# Editing a minibinder against a bacterial peroxiredoxin

The target is a bacterial thioredoxin-dependent peroxiredoxin: MTEGHNAPAFRLPRDGGGVATLSDYAGRKLVLFFYPRADTPGCTREAIDFTRLADAFAEAGAAVLGISADPVKAQEKFRDKHKLGVPLISDEQHEMLEAYGAWGEKSMYGKTFLGILRTTVLIGANGKIARIWRNVRVEGHADDVLAAARSLL

The starting design is a minibinder of 93 residues: SRLLQRHLAEYERRLRRAAREAPSRPEFFRQAAGLFARLHRLVGLLSEERQDDIAQAFDYWEAQGATRAEMVRWMLRAGREIVAEAERAERRQ

Structure prediction before any mutation:
């Protein structure tokens, strides 16, 4: 999965009981932020930052979705607790996470585990990947993504 | 975060139970529990991203269904290094 290629399709449950698909966003810019786990400190700050900027993203012609492997009920609790204003997608089987390169081996103190690699993808209105942020550090990140979305024609 | 701290408190409780129930080496499990009590106190000094990663790692290792001894070894190794990292972060404040 690389910049300039078509974004991988997805069809997954979201908070509120519905289903989100890539084609729902055809003709709009789309930001996907992949986060390790609902209601942990970094993921919470990231989701709050994207919520704070939600109107600015909309003015730039971009929708924003958050994705993790948490079940829908956990995503709904996360949304409600922090008053999050972006849809939260549940990828329990890791299919979307793998397709976007956001699932893989991580190392902690000499021991490995599989988990979500904090990643953000900006998709153009043409359905092609315009930019990928990997190994994301949360501070300032949502503002950087907004600047990129604004610059994308 | 509150979620990570709940996991750490649960691991401490499990280790104290193992110390009471162990046929041998109850001191090992008590020392391990003490380490996780210290970790619970200090983990909030790590960066938010680091706390997220620790939570993921503990969930993964727990879901692998390790034996009690394997789980304790994982927790001791990771816990000592996390505490050292948190203490370094504390000194920078």
């Amino acid at each position: 999965m690389t910049e300039g290629h078509n974004a991988p399709a997805f069809r997954l449950p979201r908070d509120g009981g519905g289903v989100a698909t890539l084609s729902d966003y055809a003709g709009r810019k789309l930001v996907l932020f992949f986060y390790p786990r609902a209601d942990t400190p970094g993921c919470t700050r990231e989701a709050i930052d994207f919520t704070r900027l939600a109107d600015a993203f909309a003015e730039a012609g971009a929708a924003v979705l958050g994705i993790s492997a948490d079940p829908v009920k956990a995503q709904e609790k996360f949304r409600d607790k922090h008053k999050l204003g972006v849809p939260l997608i549940s990828d329990e089987q890791h299919e979307m996470l793998e397709a976007y390169g956001a699932w893989g081996e991580k190392s902690m103190y000499g021991k490995t585990f599989l988990g979500i690699l904090r990643t953000t993808v900006l998709i153009g209105a043409n359905g092609k990947i315009a930019r990928i942020w990997r190994n994301v550090r949360v501070e300032g990140h949502a503002d950087d993504v907004l600047a990129a979305a604004r610059s994308l024609l | 975060s509150r979620l990570l701290q709940r996991h750490l408190a649960e691991y401490e409780r499990r280790l104290r139970r193992a110390a009471r129930e162990a046929p041998s080496r109850p001191e090992f499990f008590r020392q391990a529990a003490g380490l996780f009590a210290r970790l619970h106190r200090l983990v909030g000094l790590l960066s938010e991203e680091r706390q997220d990663d620790i939570a993921q790692a503990f969930d993964y290792w727990e879901a692998q269904g390790a034996t009690r001894a394997e789980m304790v070894r994982w927790m001791l190794r990771a816990g000592r290094e996390i505490v050292a990292e948190a203490e370094r972060a504390e000194r920078r404040q």

On one side of the target site, Thr40 leads into a helix carrying Pro41, Gly42, Cys43 and Arg45, with Arg37 and Arg118 on nearby loops. On the other, strands present Lys106, Met108, Lys111 and Phe113, and a loop presents Tyr109. The starting binder lays helix 3 across both areas, while helix 4 meets target Tyr109 and Lys111.

All structures and outcomes here are computed predictions, untested by experiment. Edits always refer to the binder, and each variant is compared with the running best, initially the starting design.

## Variant 1

Problem: What does E48D/A57S, in helix 3, do to the design?

Solution: It ranks about the same and is not kept. Shortening binder Glu48 to Asp preserves contact with target Pro41 but loses the salt bridge to Arg45, which therefore seems dispensable. Binder Ser57, still small, rests against target Phe113 as alanine does.

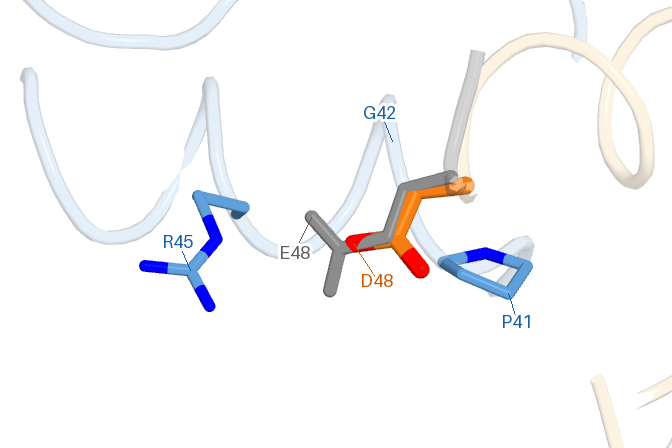
E48D is shown beside target Pro41, Gly42 and Arg45, with the old side chain gray, the new one orange and target residues blue. Dashes in these pictures mark polar contacts in a single prediction; only those that persist from model to model count as bonds in the text.

## Variant 2

Problem: How does S1T/D52G, at the N-terminus and in helix 3, fare?

Solution: It ranks far lower and is dropped. In the running best, Ser1 lies against target Thr40 and Pro41. Binder Asp52 hydrogen-bonds to target Thr40 and the backbone of Gly42 and Cys43, and pairs with Arg118. Glycine removes that carboxylate and may loosen the helix, a plausible cause, although the variant cannot be placed reliably and neither edit is tested alone.

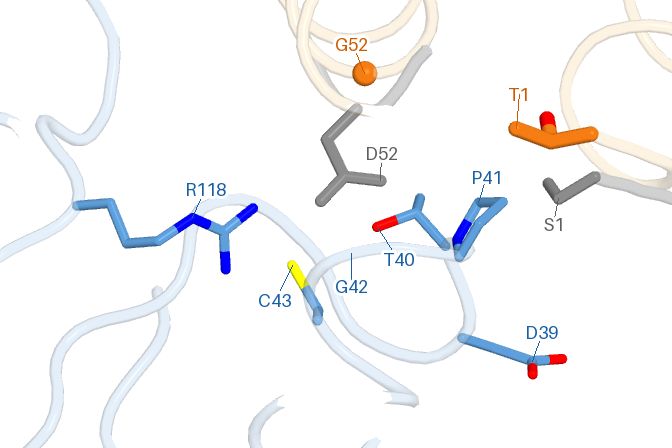
D52G and S1T appear with target Thr40, Pro41, Gly42, Cys43 and Arg118.

## Variant 3

Problem: What follows from L3K/R50K, which puts lysines in helices 1 and 3?

Solution: The pair is computed to be neutral, so the running best stands. Binder Lys3 keeps leucine's contact with target Arg37, despite their like charges. Binder Lys50 trades arginine's hydrogen bond and packing with target Tyr109 for contact with Met108, suggesting that this bond matters little.

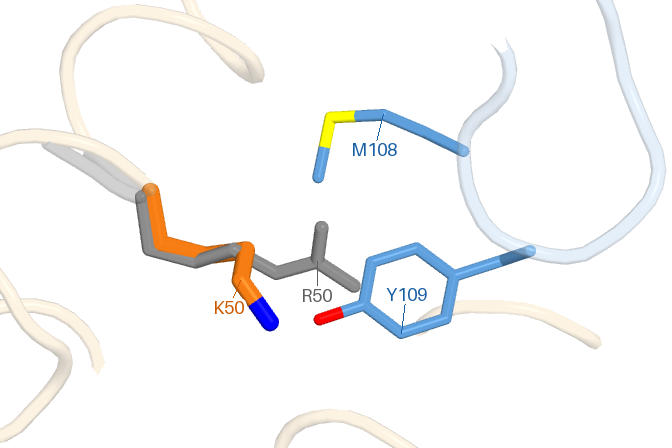
R50K is drawn with target Met108 and Tyr109.

## Variant 4

Problem: Where does D52S/D53P/Y60H, all in helix 3, rank?

Solution: Far lower, and it is discarded. No dependable bound structure emerges. The edits remove the charges that pair binder Asp52 and Asp53 with target Arg118 and Lys106, and replace the tyrosine covering target Phe113 and Leu114. Proline may also distort the helix, so several causes are possible.

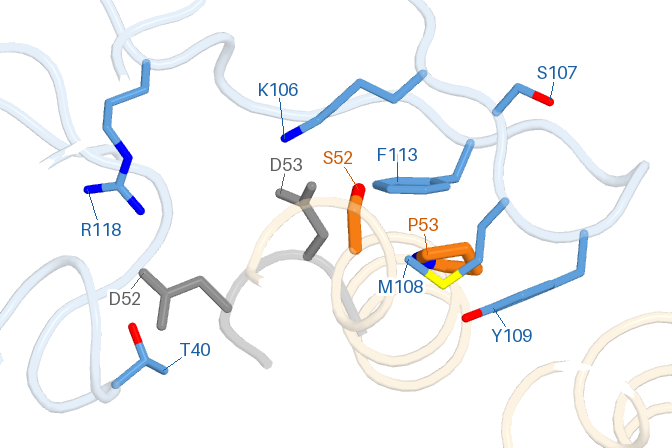
D52S and D53P, overlaid on the earlier design's position, appear with target Thr40, Lys106, Phe113 and Arg118.

## Variant 5

Problem: How does E48D/W61H, at opposite ends of helix 3, compare?

Solution: The ranking hardly moves, and neither edit is retained. This time binder Asp48 keeps both the contact with target Pro41 and the bridge to Arg45. Binder Trp61 leans on target Lys111, whereas the smaller histidine only grazes Thr112 and Phe113. The large ring appears optional here.

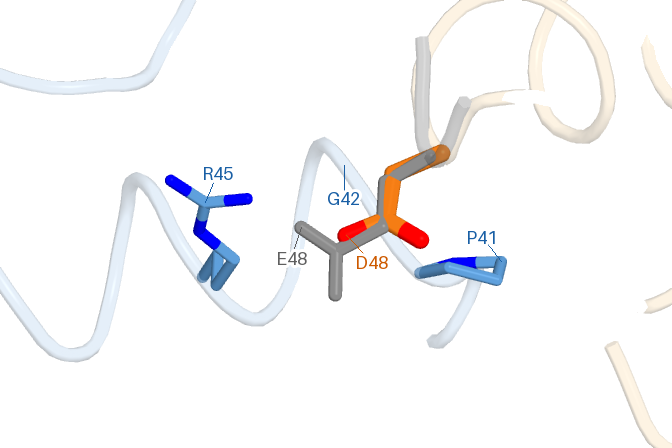
E48D is pictured with target Pro41, Gly42 and Arg45.

## Variant 6

Problem: What is the effect of Y60I/E81L, in helices 3 and 4?

Solution: Little change is expected, and the running best stays. Binder Ile60 retains tyrosine's contact with target Phe113 but not Leu114, so an aromatic ring seems unnecessary. Binder Leu81 lies against target Tyr109 as glutamate does, and binder Asp52 adds packing with target Cys43.

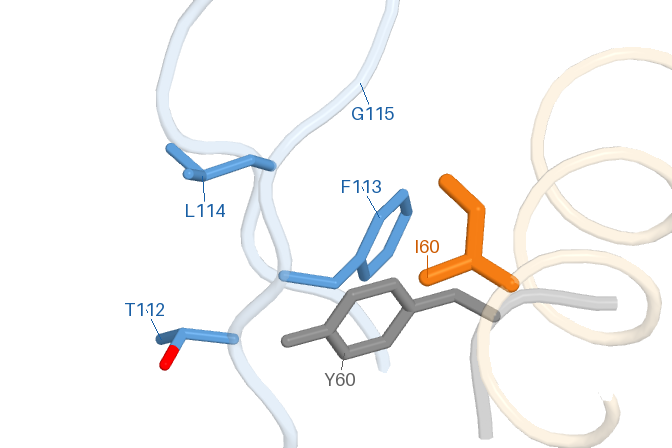
Y60I is shown near target Thr112, Phe113, Leu114 and Gly115.

## Variant 7

Problem: How does the design respond to D52A/W61Y in helix 3?

Solution: The pair is computed to be strongly unfavorable and is rejected. The binder's placement becomes uncertain. Alanine suits a helix but cannot reproduce the polar bonds of binder Asp52 around target Thr40 and Arg118. Since variant 5 tolerates losing binder Trp61 and its contact with target Lys111, D52A is the likelier cause.

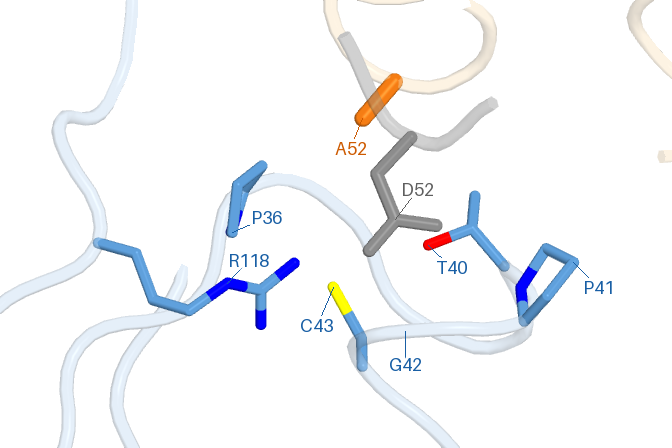
D52A appears with target Thr40, Gly42, Cys43 and Arg118.

## Variant 8

Problem: What happens when E48D/D52E shortens one helix 3 acid and lengthens another?

Solution: The variant ranks about level and is not adopted. Binder Glu52 preserves aspartate's hydrogen bonds to target Thr40, Gly42 and Cys43 and its bridge to Arg118, suggesting that the carboxylate matters more than length here. Binder Asp48 loses target Arg45, and binder Glu49 and Gln51 release target Val138 and Pro41, while binder Ala55 gains target Arg37.

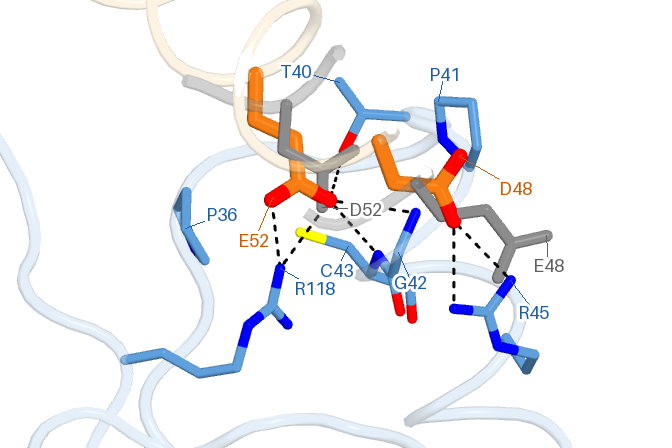
D52E and E48D are drawn with target Thr40, Pro41, Cys43, Arg45 and Arg118.

## Variant 9

Problem: How does E48R/R50K/R77Y, spanning helices 3 and 4, rank?

Solution: About the same, leaving the running best in place. Binder Arg48 contacts target Pro41 and Gly42 but faces Arg45 with a like charge, further evidence that the original bridge is dispensable. Binder Lys50 loses the hydrogen bond to target Tyr109, and binder position 77 only skims that ring before and after.

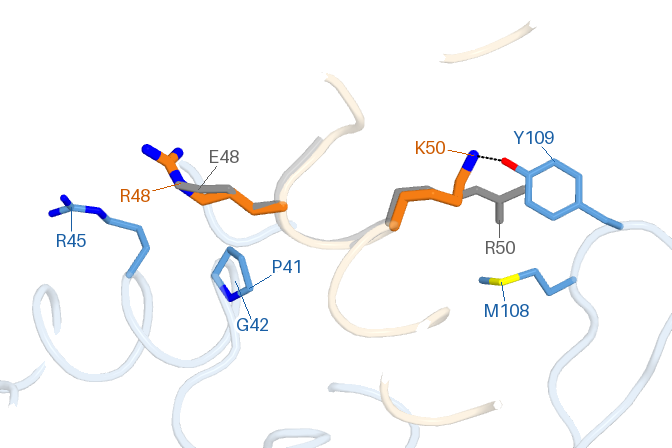
E48R and R50K appear with target Pro41, Gly42, Arg45, Met108 and Tyr109.

## Variant 10

Problem: What comes of D53V/A57V/Y60L along one face of helix 3?

Solution: It is expected to hurt greatly and is set aside. The modelled complex is too uncertain to read. Binder Val53 cannot replace the salt bridge to target Lys106, and binder positions 57 and 60 both change shape beside target Phe113. Branched valines might crowd that ring or weaken the helix, but no edit is isolated.

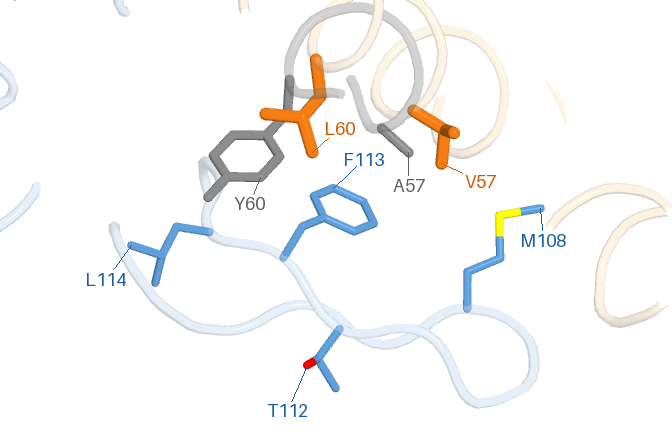
Y60L and A57V are shown with target Met108, Thr112, Phe113 and Leu114.

## Variant 11

Problem: How does Q56E/A66T/E81L, in helix 3, the following loop and helix 4, fare?

Solution: It ranks higher and becomes the running best. Binder Glu56 keeps glutamine's contacts with target Pro36, Phe113, Gly115 and the Ile116 backbone, adding a salt bridge to Lys106. Binder Thr66 brushes target Lys111, where alanine has no steady contact, and binder Leu81 offers target Tyr109 a nonpolar neighbor in place of an acid.

Elsewhere, binder Asp52 and Trp61 gain packing with target Cys43 and Thr112, respectively, and binder Trp74 hydrogen-bonds to the target Tyr109 backbone. Any of the edits could contribute.

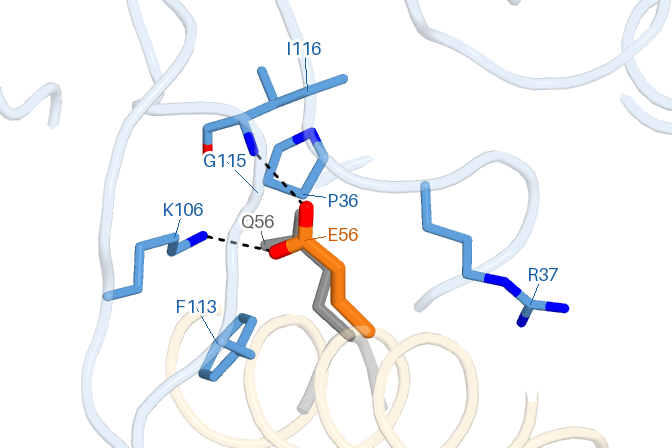
Q56E is pictured with target Pro36, Lys106, Phe113, Gly115 and Ile116.

## Variant 12

Problem: What does D53L/I82D/E85F, in helices 3 and 4, do?

Solution: It is computed to be unfavorable, so variant 11 remains the running best. Binder Leu53 touches target Lys106 and Phe113 but forfeits the salt bridge. Binder Asp82 keeps isoleucine's contact with target Tyr109 and adds a hydrogen bond, while binder Phe85 loses glutamate's bond to that residue. A new bridge from binder Glu49 to target Arg137 apparently does not compensate.

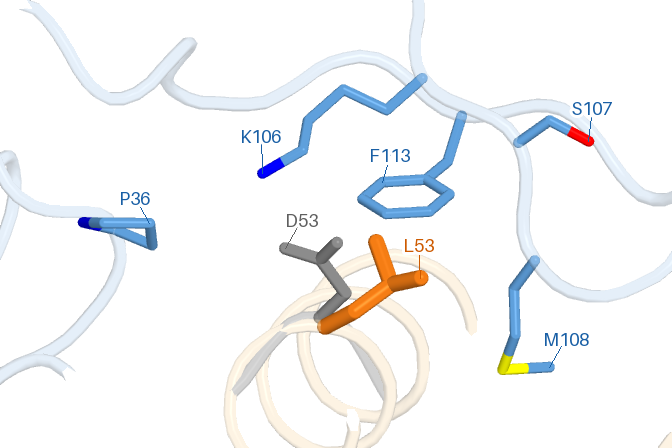
D53L appears with target Lys106, Met108 and Phe113.

## Variant 13

Problem: Where does E56Q/M71L, a reversion in helix 3 plus an edit in helix 4, rank?

Solution: Far higher, and it is carried forward as the running best. Binder Gln56 gives up the bridge to target Lys106 but keeps its other contacts. Binder Met71 only grazes target Lys111, and leucine makes no lasting target contact.

Helix 2 now joins the interface: binder Phe36 settles against target Met108 and Tyr109, and binder His40 hydrogen-bonds to that tyrosine. Binder Ser1 leaves target Pro41, and binder Arg50 and Trp61 lose packing with target Met108. Repacking within the binder might explain the shift, but neither edit can be credited alone.

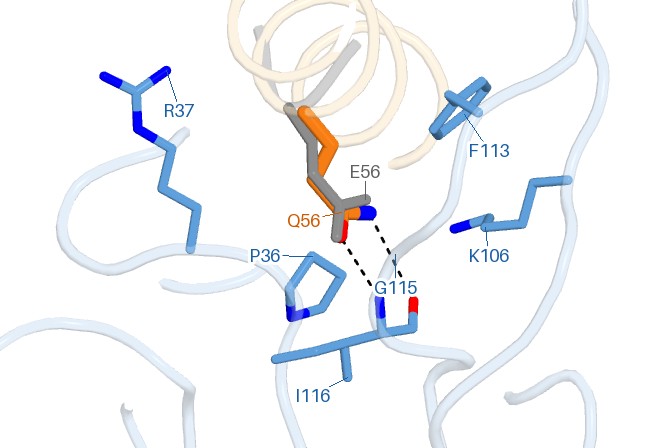
E56Q is drawn with target Pro36, Lys106, Phe113, Gly115 and Ile116.

## Variant 14

Problem: What results from Y60N/E70Y/W74Y, in helices 3 and 4?

Solution: The design ranks far lower and is dropped. Binder Asn60 keeps target Phe113 but loses Leu114. Binder Tyr74 retains target Lys111 without tryptophan's hold on Met108 and Tyr109, and binder Tyr70 gains only a glancing contact with that lysine. Binder Phe36 and His40 disengage while Ser1 and Arg50 regain earlier contacts, suggesting a poorer fit around target Tyr109.

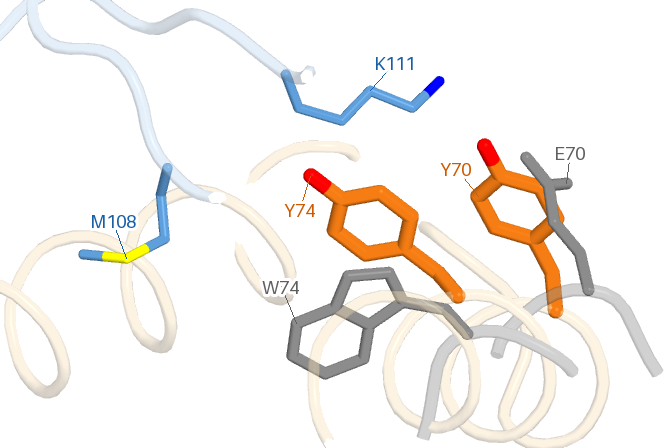
W74Y and E70Y appear with target Met108 and Lys111, with the old binder superimposed on the new placement.

## Variant 15

Problem: How does R50F/D52N/A55I, within helix 3, compare?

Solution: It is expected to hurt severely and is not kept. Binder Asn52 retains only the hydrogen bond to target Thr40, losing Gly42, Cys43 and Arg118. Binder Phe50 packs more closely with target Met108, binder Ile55 reaches target Thr40 as well as Arg37, and binder Glu49 pairs with target Arg118. Because asparagine resembles aspartate in size, the missing charge is a likely explanation.

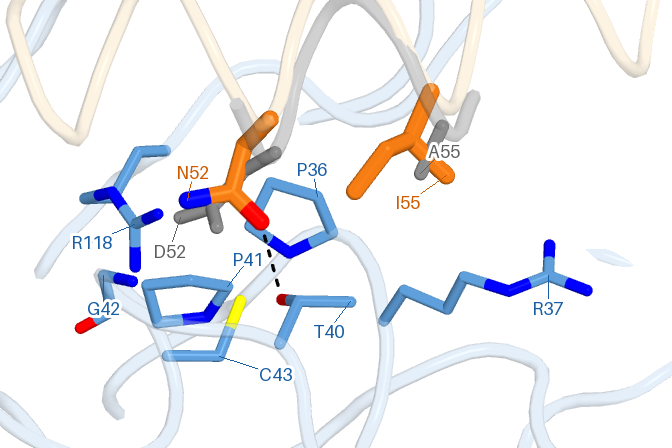
D52N and A55I are shown with target Arg37, Thr40, Gly42, Cys43 and Arg118.

## Variant 16

Problem: What is the outcome of D52E/Y60R in helix 3?

Solution: The pair is computed to be highly unfavorable and is discarded. No trustworthy arrangement is predicted. Binder Glu52 is tolerated in variant 8, so suspicion falls on Arg60, which replaces the ring beside hydrophobic target Phe113 and Leu114 with a charge. The background differs, however, so D52E may also contribute.

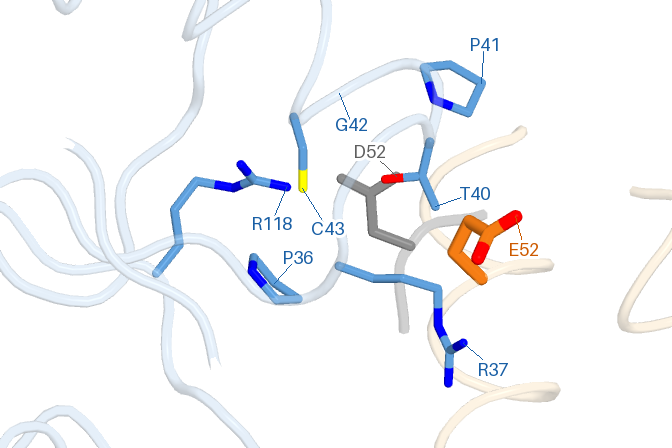
D52E is pictured with target Thr40, Gly42, Cys43 and Arg118.

## Variant 17

Problem: How does E10R/G34A, in helices 1 and 2, fare?

Solution: It ranks far lower, and the running best stands. Neither position steadily touches the target before or after, so their own contacts do not explain the result. Binder Phe36 and His40 lose their hold around target Tyr109, and binder Arg50 bonds to it instead, which may reflect altered packing between binder helices.

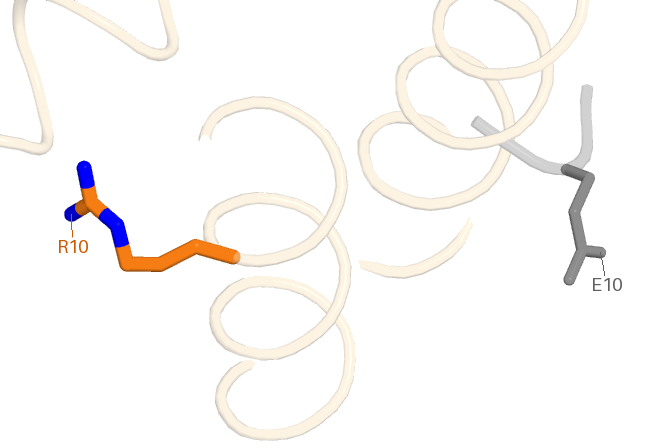
E10R is shown with the old binder overlaid on the new placement and no target residue near enough to draw.

## What this target wants from a binder

The overall best is variant 13, which carries A66T/M71L/E81L and ranks far higher than the start: SRLLQRHLAEYERRLRRAAREAPSRPEFFRQAAGLFARLHRLVGLLSEERQDDIAQAFDYWEAQGTTRAELVRWMLRAGRLIVAEAERAERRQ

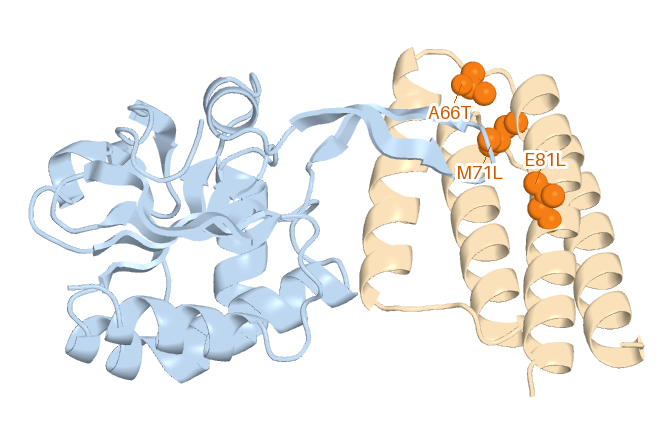
The whole final complex shows the target in pale blue, the binder in pale orange and side chains that differ from the start as orange spheres.

The predictions most consistently favor a carboxylate at binder position 52, where aspartate meets the start of a target helix and pairs with target Arg118. Along binder helix 3, they favor keeping acidic Asp53 opposite target Lys106, Gln56 at the target Ile116 backbone, and a small residue at 57 and a largely hydrophobic one at 60 beside target Phe113.

They also favor enclosing target Met108 and Tyr109, with binder Phe36, Trp74, Leu81 and Ile82 supplying nonpolar surface and His40 and Glu85 supplying hydrogen bonds. Binder positions 48, 50 and 61 appear more forgiving.

The predictions argue against an uncharged residue at binder position 52, proline or nonpolar residues at 53, strongly polar or charged residues at 60, and a smaller ring at 74, although all this evidence comes from combined edits. Positions outside the interface also deserve care, since editing them can accompany large changes in the modelled fit.